Scientist: The target is an acyl carrier protein from Xanthocytophaga: MSQILQQLREILKEHFLIQSSVVQPSKTFESDLGMSSLEFTELVVYLEDTYNIQLSDMDLSRVRNVRDLIWCVEQTVK

The starting binder is a nanobody, numbered sequentially along its chain: QVQLQESGGGLVQAGGSLRLSCAKSGRTVELSAMGWFRQAPGKEREFVAAIRFTFDRTNYADSVKGRFTILRDKGMNTAYLQMNSLEPEDTAVYYCAARPAGSFYSPGQVFWGQGTQVTVSS

Modelled complex:
Amino acid sequence: MSQILQQLREILKEHFLIQSSVVQPSKTFESDLGMSSLEFTELVVYLEDTYNIQLSDMDLSRVRNVRDLIWCVEQTVK
Amino acid sequence: QVQLQESGGGLVQAGGSLRLSCAKSGRTVELSAMGWFRQAPGKEREFVAAIRFTFDRTNYADSVKGRFTILRDKGMNTAYLQMNSLEPEDTAVYYCAARPAGSFYSPGQVFWGQGTQVTVSS
Repeated sequence: MSQILQQLREILKEHFLIQSSVVQPSKTFESDLGMSSLEFTELVVYLEDTYNIQLSDMDLSRVRNVRDLIWCVEQTVK
Repeated sequence: QVQLQESGGGLVQAGGSLRLSCAKSGRTVELSAMGWFRQAPGKEREFVAAIRFTFDRTNYADSVKGRFTILRDKGMNTAYLQMNSLEPEDTAVYYCAARPAGSFYSPGQVFWGQGTQVTVSS
């Protein structure tokens, strides 16, 4: 979790202009981080390319916060 | 092509103020966010401030909170960084960054300016 969280923070900072300190596991992408659904889709595609994975629409439909996304990436990477 | 041009940098004494501007030119592109990064000699580039155009949400690096304010001109896709109470540690090249709105560009696309020097003397 901590490696993917750190990489997610860097991606969000460098490519989505979101300060790393506000990116915490319990934060929601829309309400807490201010990301639109389009930006969330961009983030997912970016992560898929970064980790060379594909995240299913079913798994993504269950993602609410940073922790949920990290867990999905972790399960798919292994 | 989208071009970002910073202006307003310069030399200022500690405790002073500067306002940086970043204007977008070139191809007409709707933006979703604009922000500022800085890089001091021998250091990694660091995030300073950003404004997300959805709800005008702002974020600041801890080192500049309370001293810097990011603003935008909605009609001109122009961002400003008001820098007050400047310290020598704020000395850096300041880079403007912007994100396009919509799906025409690659995921995570950011446009970068060339940078403007800010020097804070003691």

How does it sit?

Colleague: These structures and binding effects all come from prediction, not laboratory measurement. The binder's Phe37, Phe47, Ala50 and Ala97 surround Leu17, in a target loop. Binder Arg52 and Arg99 hydrogen-bond to the target's backbone and form salt bridges with its Glu39, and Arg99 also pairs with its Glu42. The binder's CDR3 lies against the helix carrying those glutamates.

Scientist: Take G35V in CDR1, with R99M and P107L in CDR3. Besides Arg99's contacts, Gly35 grazes target Leu17, and Pro107 rests on target Glu42 and Val45. Is predicted binding up, down or flat?

Colleague: Far down, with no reliable pose. Methionine cannot make Arg99's salt bridges, a plausible cause, though the edits aren't separated.

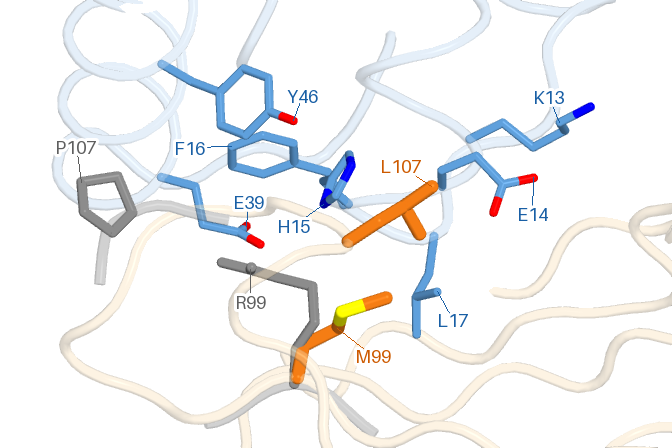
R99M and P107L overlaid on the earlier pose near target His15, Phe16 and Glu39, with old side chains gray, new ones orange and target residues blue. Only one of the repeated predictions is pictured each time, with dashes for its possible hydrogen bonds; the text follows the consensus of the predictions, so the two can differ.

Scientist: CDR1's Thr28 has no steady contact, and CDR3's Val110 leans on target His15. Is modelled binding lower or higher after T28P and V110T?

Colleague: Much lower, and the placement becomes uncertain. Threonine may spoil a nonpolar contact, or proline may distort CDR1.

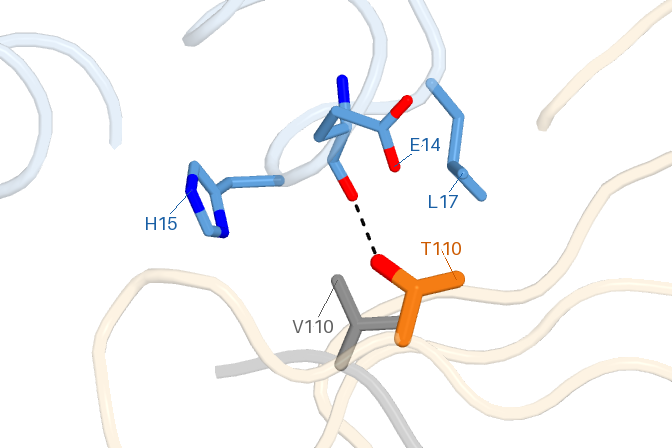
V110T beside target Glu14, His15 and Leu17.

Scientist: Suppose we introduce R57L, G102I and G108S. CDR2's Arg57 hydrogen-bonds to the backbone of target Ser31 and Asp32. In CDR3, Gly102 skims target Leu38 and Glu42, and Gly108's backbone bonds to target His15 and Glu42.

Colleague: Little change is predicted, so the start remains the current lead. Leu57 meets target Leu33, Ile102 meets Leu38, and Ser108 bonds to Glu42 and touches Tyr46, losing the His15 bond. New packing may offset the lost hydrogen bonds.

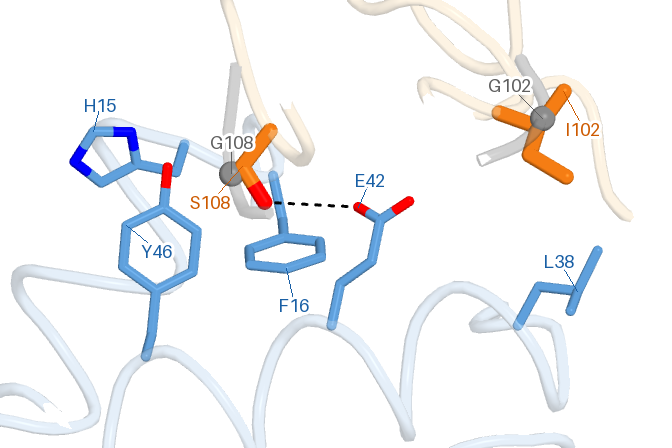
G108S and G102I near target His15, Leu38, Glu42 and Tyr46.

Scientist: In CDR2, Ala50 touches target Leu17, while Arg52 bonds to the backbone of target Phe16 and Gly34 and pairs with Glu39. Do A50D and R52S improve binding?

Colleague: No, it is predicted to be far worse, without a dependable pose. Aspartate puts charge against a leucine, and serine is too short for arginine's partners. Either could be responsible.

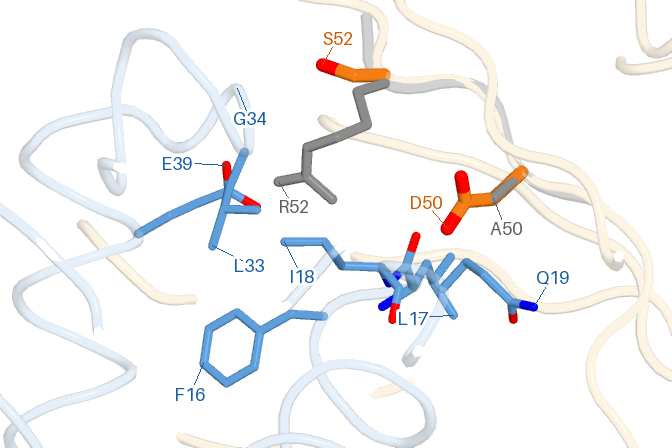
R52S and A50D overlaid on the earlier pose near target Leu17, Gly34 and Glu39.

Scientist: I need something at least as good as the current lead. Does G35F with R52K and P107Q clear that bar, changing the contacts at target Leu17, Glu39 and Val45 respectively?

Colleague: No, the prediction falls far short and settles on no pose. Lysine keeps the charge but offers fewer hydrogen-bonding options, and phenylalanine may crowd target Leu17.

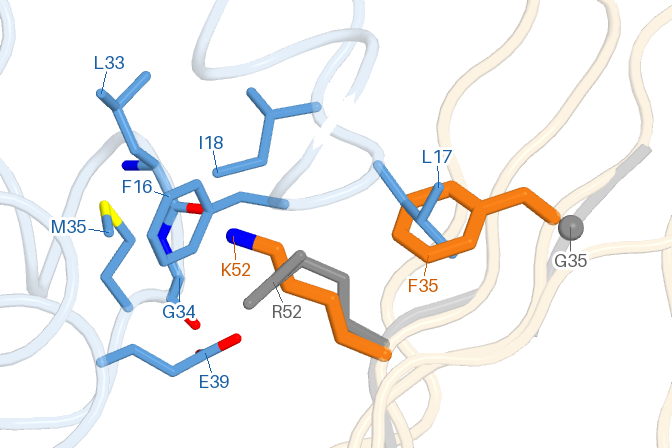
R52K and G35F overlaid on the earlier pose near target Phe16, Leu17 and Glu39.

Scientist: CDR1's Ser32 and Ala33 brush target Glu39 and Leu17 respectively. Would S32A and A33L, with R57K at the backbone contact to target Ser31 and Asp32, bind any differently?

Colleague: Yes, far more weakly in the prediction, with no trustworthy placement. Position 57 accepted leucine earlier, so bulk at 33 is a reasonable suspect.

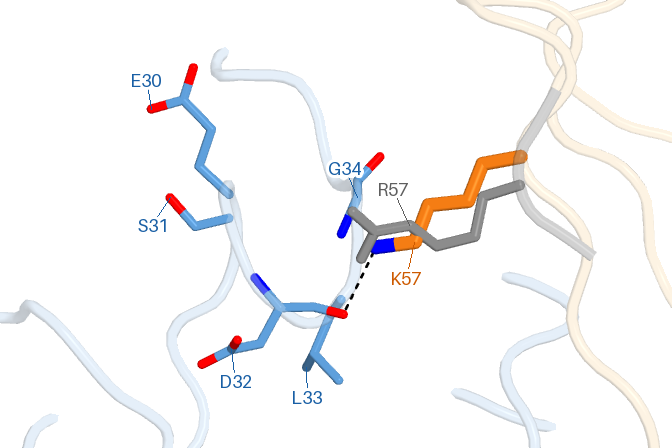
R57K beside target Ser31, Asp32 and Leu33.

Scientist: R99E, G102R and P107N all change CDR3 residues touching target Glu42. Up, down or flat?

Colleague: Predicted sharply down, with the pose unresolved. Glu99 would face target Glu39 and Glu42, probably turning attraction into repulsion.

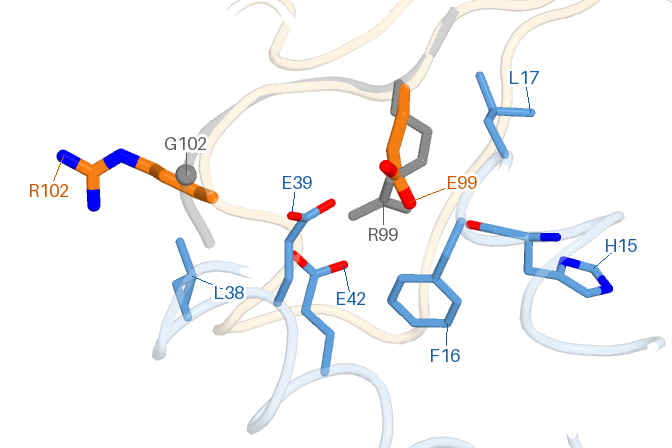
R99E and G102R overlaid on the earlier pose near target Leu38, Glu39 and Glu42.

Scientist: Ser32 only skims target Glu39, as Gly102 does Leu38 and Glu42. Is binding lower or higher with S32N and G102D?

Colleague: Neither; it is computed as essentially the same, and the current lead stays. Asn32 sits against target Glu39, and Asp102 just reaches Leu38. Both positions seem peripheral enough to accept these edits.

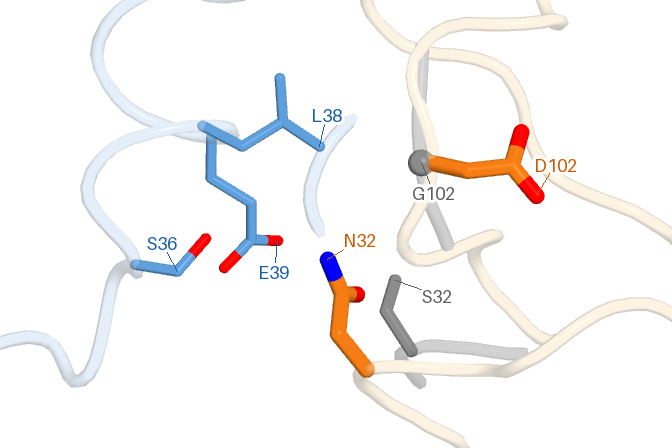
S32N and G102D near target Ser36, Leu38 and Glu39.

Scientist: Suppose we make N59I, G102A and S106N. CDR2's Asn59 lies against target Gln19, and CDR3's Gly102 and Ser106 graze target Glu42.

Colleague: Binding is expected to weaken greatly, and no clear pose emerges. Position 102 has accepted larger residues, so losing the polar partner for target Gln19 may matter more, though S106N isn't excluded.

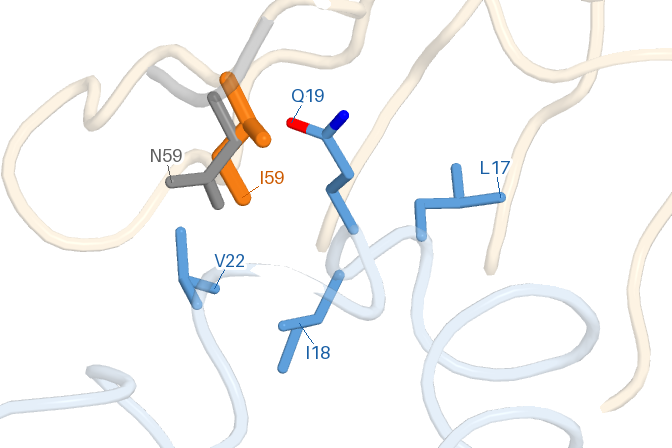
N59I near target Leu17, Ile18 and Gln19.

Scientist: Do A50P and S106L improve binding? Ala50 helps enclose target Leu17, and Ser106 has that faint Glu42 contact.

Colleague: No, predicted binding is worse. Pro50 hardly reaches target Leu17, and Leu106 still only skims Glu42. Binder Phe47 gains contacts while Arg57 loses its bond to target Ser31, so proline may be reshaping CDR2.

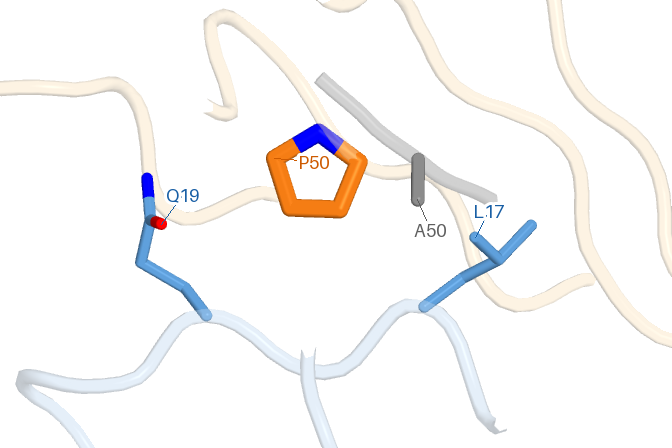
A50P beside target Leu17 and Gln19.

Scientist: Does R99N with S106H match the current lead? Both old residues touch target Glu42, and Arg99 also reaches Glu39, His15, Phe16 and Leu17.

Colleague: No, it is modelled as far weaker. Asn99 keeps the bond to target His15's backbone and the Leu17 contact but loses the salt bridges, and His106 makes no steady contact. That suggests position 99 needs charge and reach.

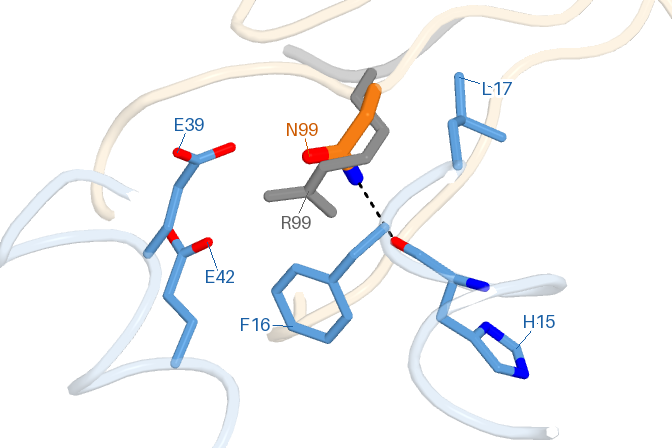
R99N near target His15, Glu39 and Glu42.

Scientist: Would G35P, R52F and S103P make a difference? Gly35 borders target Leu17, Arg52 pairs with target Glu39, and CDR3's Ser103 rests on target Leu38.

Colleague: Yes, much weaker binding is predicted, with no convincing pose. Phenylalanine cannot supply Arg52's polar bonds, and either proline could strain the backbone.

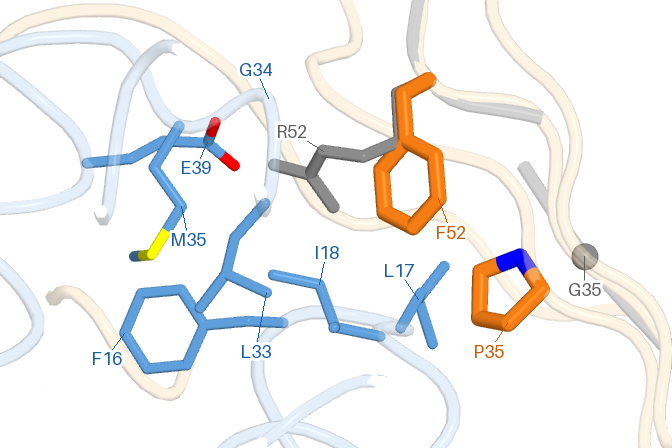
R52F and G35P overlaid on the earlier pose near target Phe16, Gly34 and Glu39.

Scientist: In CDR3, Gly102 skims target Leu38, Gly108 bonds to target His15 and Glu42, and Gln109 brushes that histidine. After G102P, G108S and Q109E: up, down or flat?

Colleague: Steeply down in the prediction. Pro102 meets target Leu38 and Glu39, and Ser108 bonds to Glu42, but position 108's backbone bonds vanish. Glu109 has no steady contact, and Pro107 leaves target Glu42. G108S appeared in a neutral mutant, so proline's stiffness or the added negative charge looks likelier.

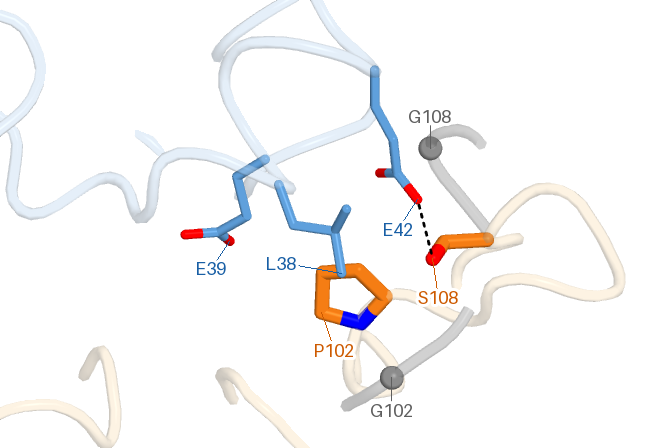
G108S and G102P near target Leu38, Glu39 and Glu42, with the old binder overlaid on the new pose.

Scientist: Asn59 touches target Gln19, and Pro107 touches target Glu42 and Val45. Lower or higher with N59H and P107L?

Colleague: Predicted much lower. His59 makes only glancing contacts around target Gln19, and Arg99 leaves target Leu17. Leu107 keeps proline's partners, so the contacts explain little, though proline may help hold CDR3's shape.

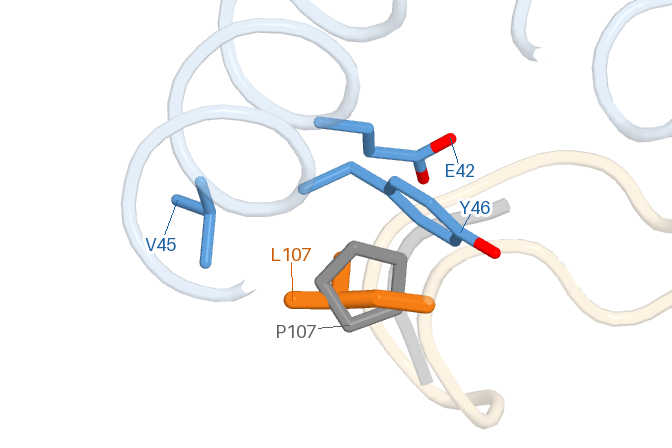
P107L beside target Glu42, Val45 and Tyr46.

Scientist: Suppose we make R57M and S103T, where Arg57 bonds to target Ser31 and Asp32, and Ser103 touches target Leu38.

Colleague: Binding is predicted to improve, and this mutant becomes the current lead. Met57 lies along target Asp32, Leu33 and Gly34, while Arg52 gains contacts with Leu33 and Gly34. Thr103 only grazes target Leu38. Flexible, nonpolar methionine may fit this patch well, but neither edit is isolated.

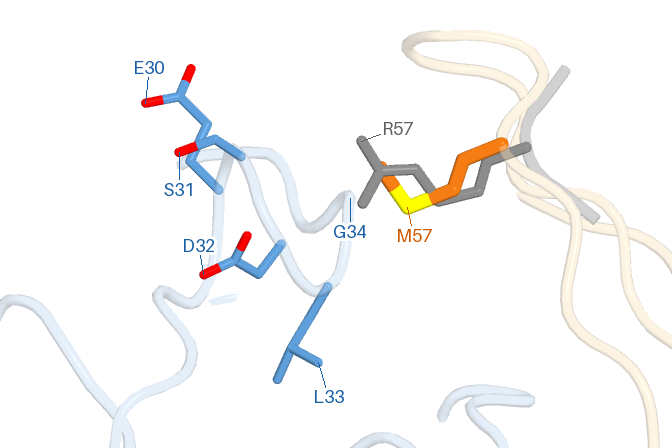
R57M beside target Asp32, Leu33 and Gly34.

Scientist: On that design, do F55R, G102S and S106R improve binding? CDR2's Phe55 brushes target Glu30 and Gly34, while Gly102 and Ser106 skim target Glu42.

Colleague: Yes, in the prediction, so all three join the current lead. Arg55 hydrogen-bonds to the backbone of target Glu30 and Ser31, though Met57 leaves Asp32. Ser102 and Arg106 make only light contact. The new bonds may help, as may positive charge near an acidic surface.

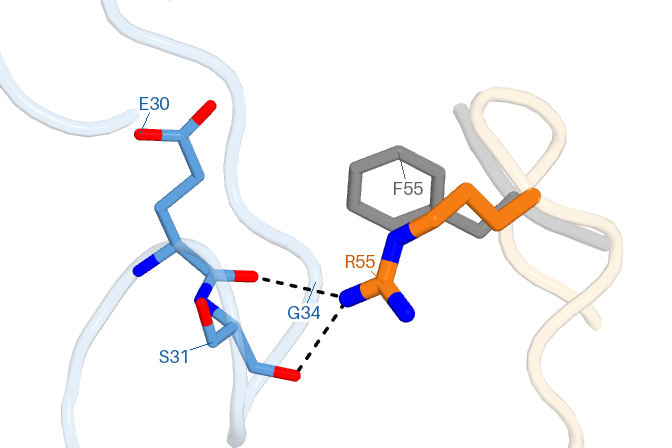
F55R near target Glu30, Ser31 and Gly34.

Scientist: Does adding R52K, A97S and P107R clear that bar? Arg52 holds the target's backbone and Glu39, CDR3's Ala97 touches target Leu17, and Pro107 touches target Glu42 and Val45.

Colleague: No, predicted binding falls far short. Lys52 keeps the salt bridge but loses the backbone bonds, Ser97 loosens from target Leu17, and Arg107 retains only Val45. Charge alone seems insufficient at 52, although all three edits could contribute.

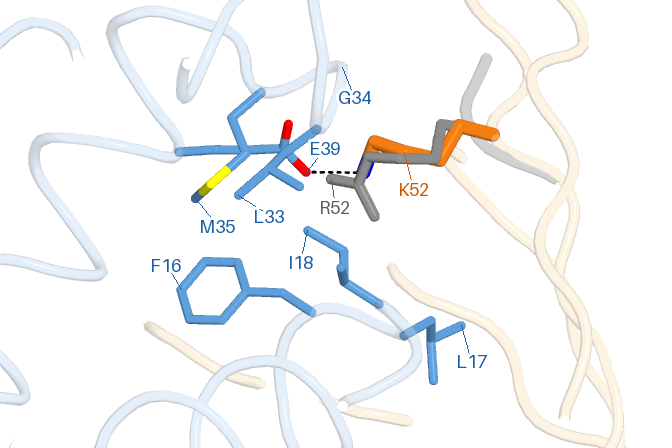
R52K near target Phe16, Gly34 and Glu39.

Scientist: Which design is best overall?

Colleague: The one carrying F55R, R57M, G102S, S103T and S106R, whose predicted interface is moderately confident: QVQLQESGGGLVQAGGSLRLSCAKSGRTVELSAMGWFRQAPGKEREFVAAIRFTRDMTNYADSVKGRFTILRDKGMNTAYLQMNSLEPEDTAVYYCAARPASTFYRPGQVFWGQGTQVTVSS

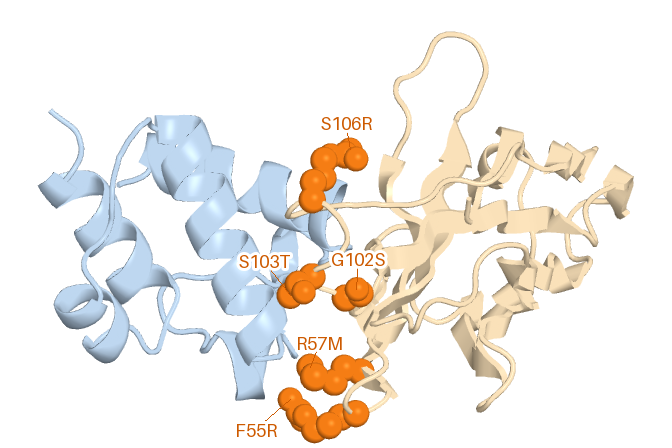
The final complex, with the target pale blue, the binder pale orange and side chains that differ from the start as orange spheres.

Scientist: So what does this target want from a binder?

Colleague: The predictions favor a nonpolar pocket for target Leu17, made from binder Phe37, Phe47, Ala50 and Ala97, with small residues at 33 and 35. They favor arginine at binder 52 and 99, reaching both the target's glutamates and its backbone, and keeping Asn59, Pro107 and Val110. The gains come with edits at the rim, notably Met57 against target Leu33 and Arg55 at the backbone of target Glu30 and Ser31, while binder position 102 accepts varied side chains. They argue against replacing the central arginines, putting bulk or polarity into the pocket, or adding prolines. Because the edits came in groups, each single-position preference remains an inference.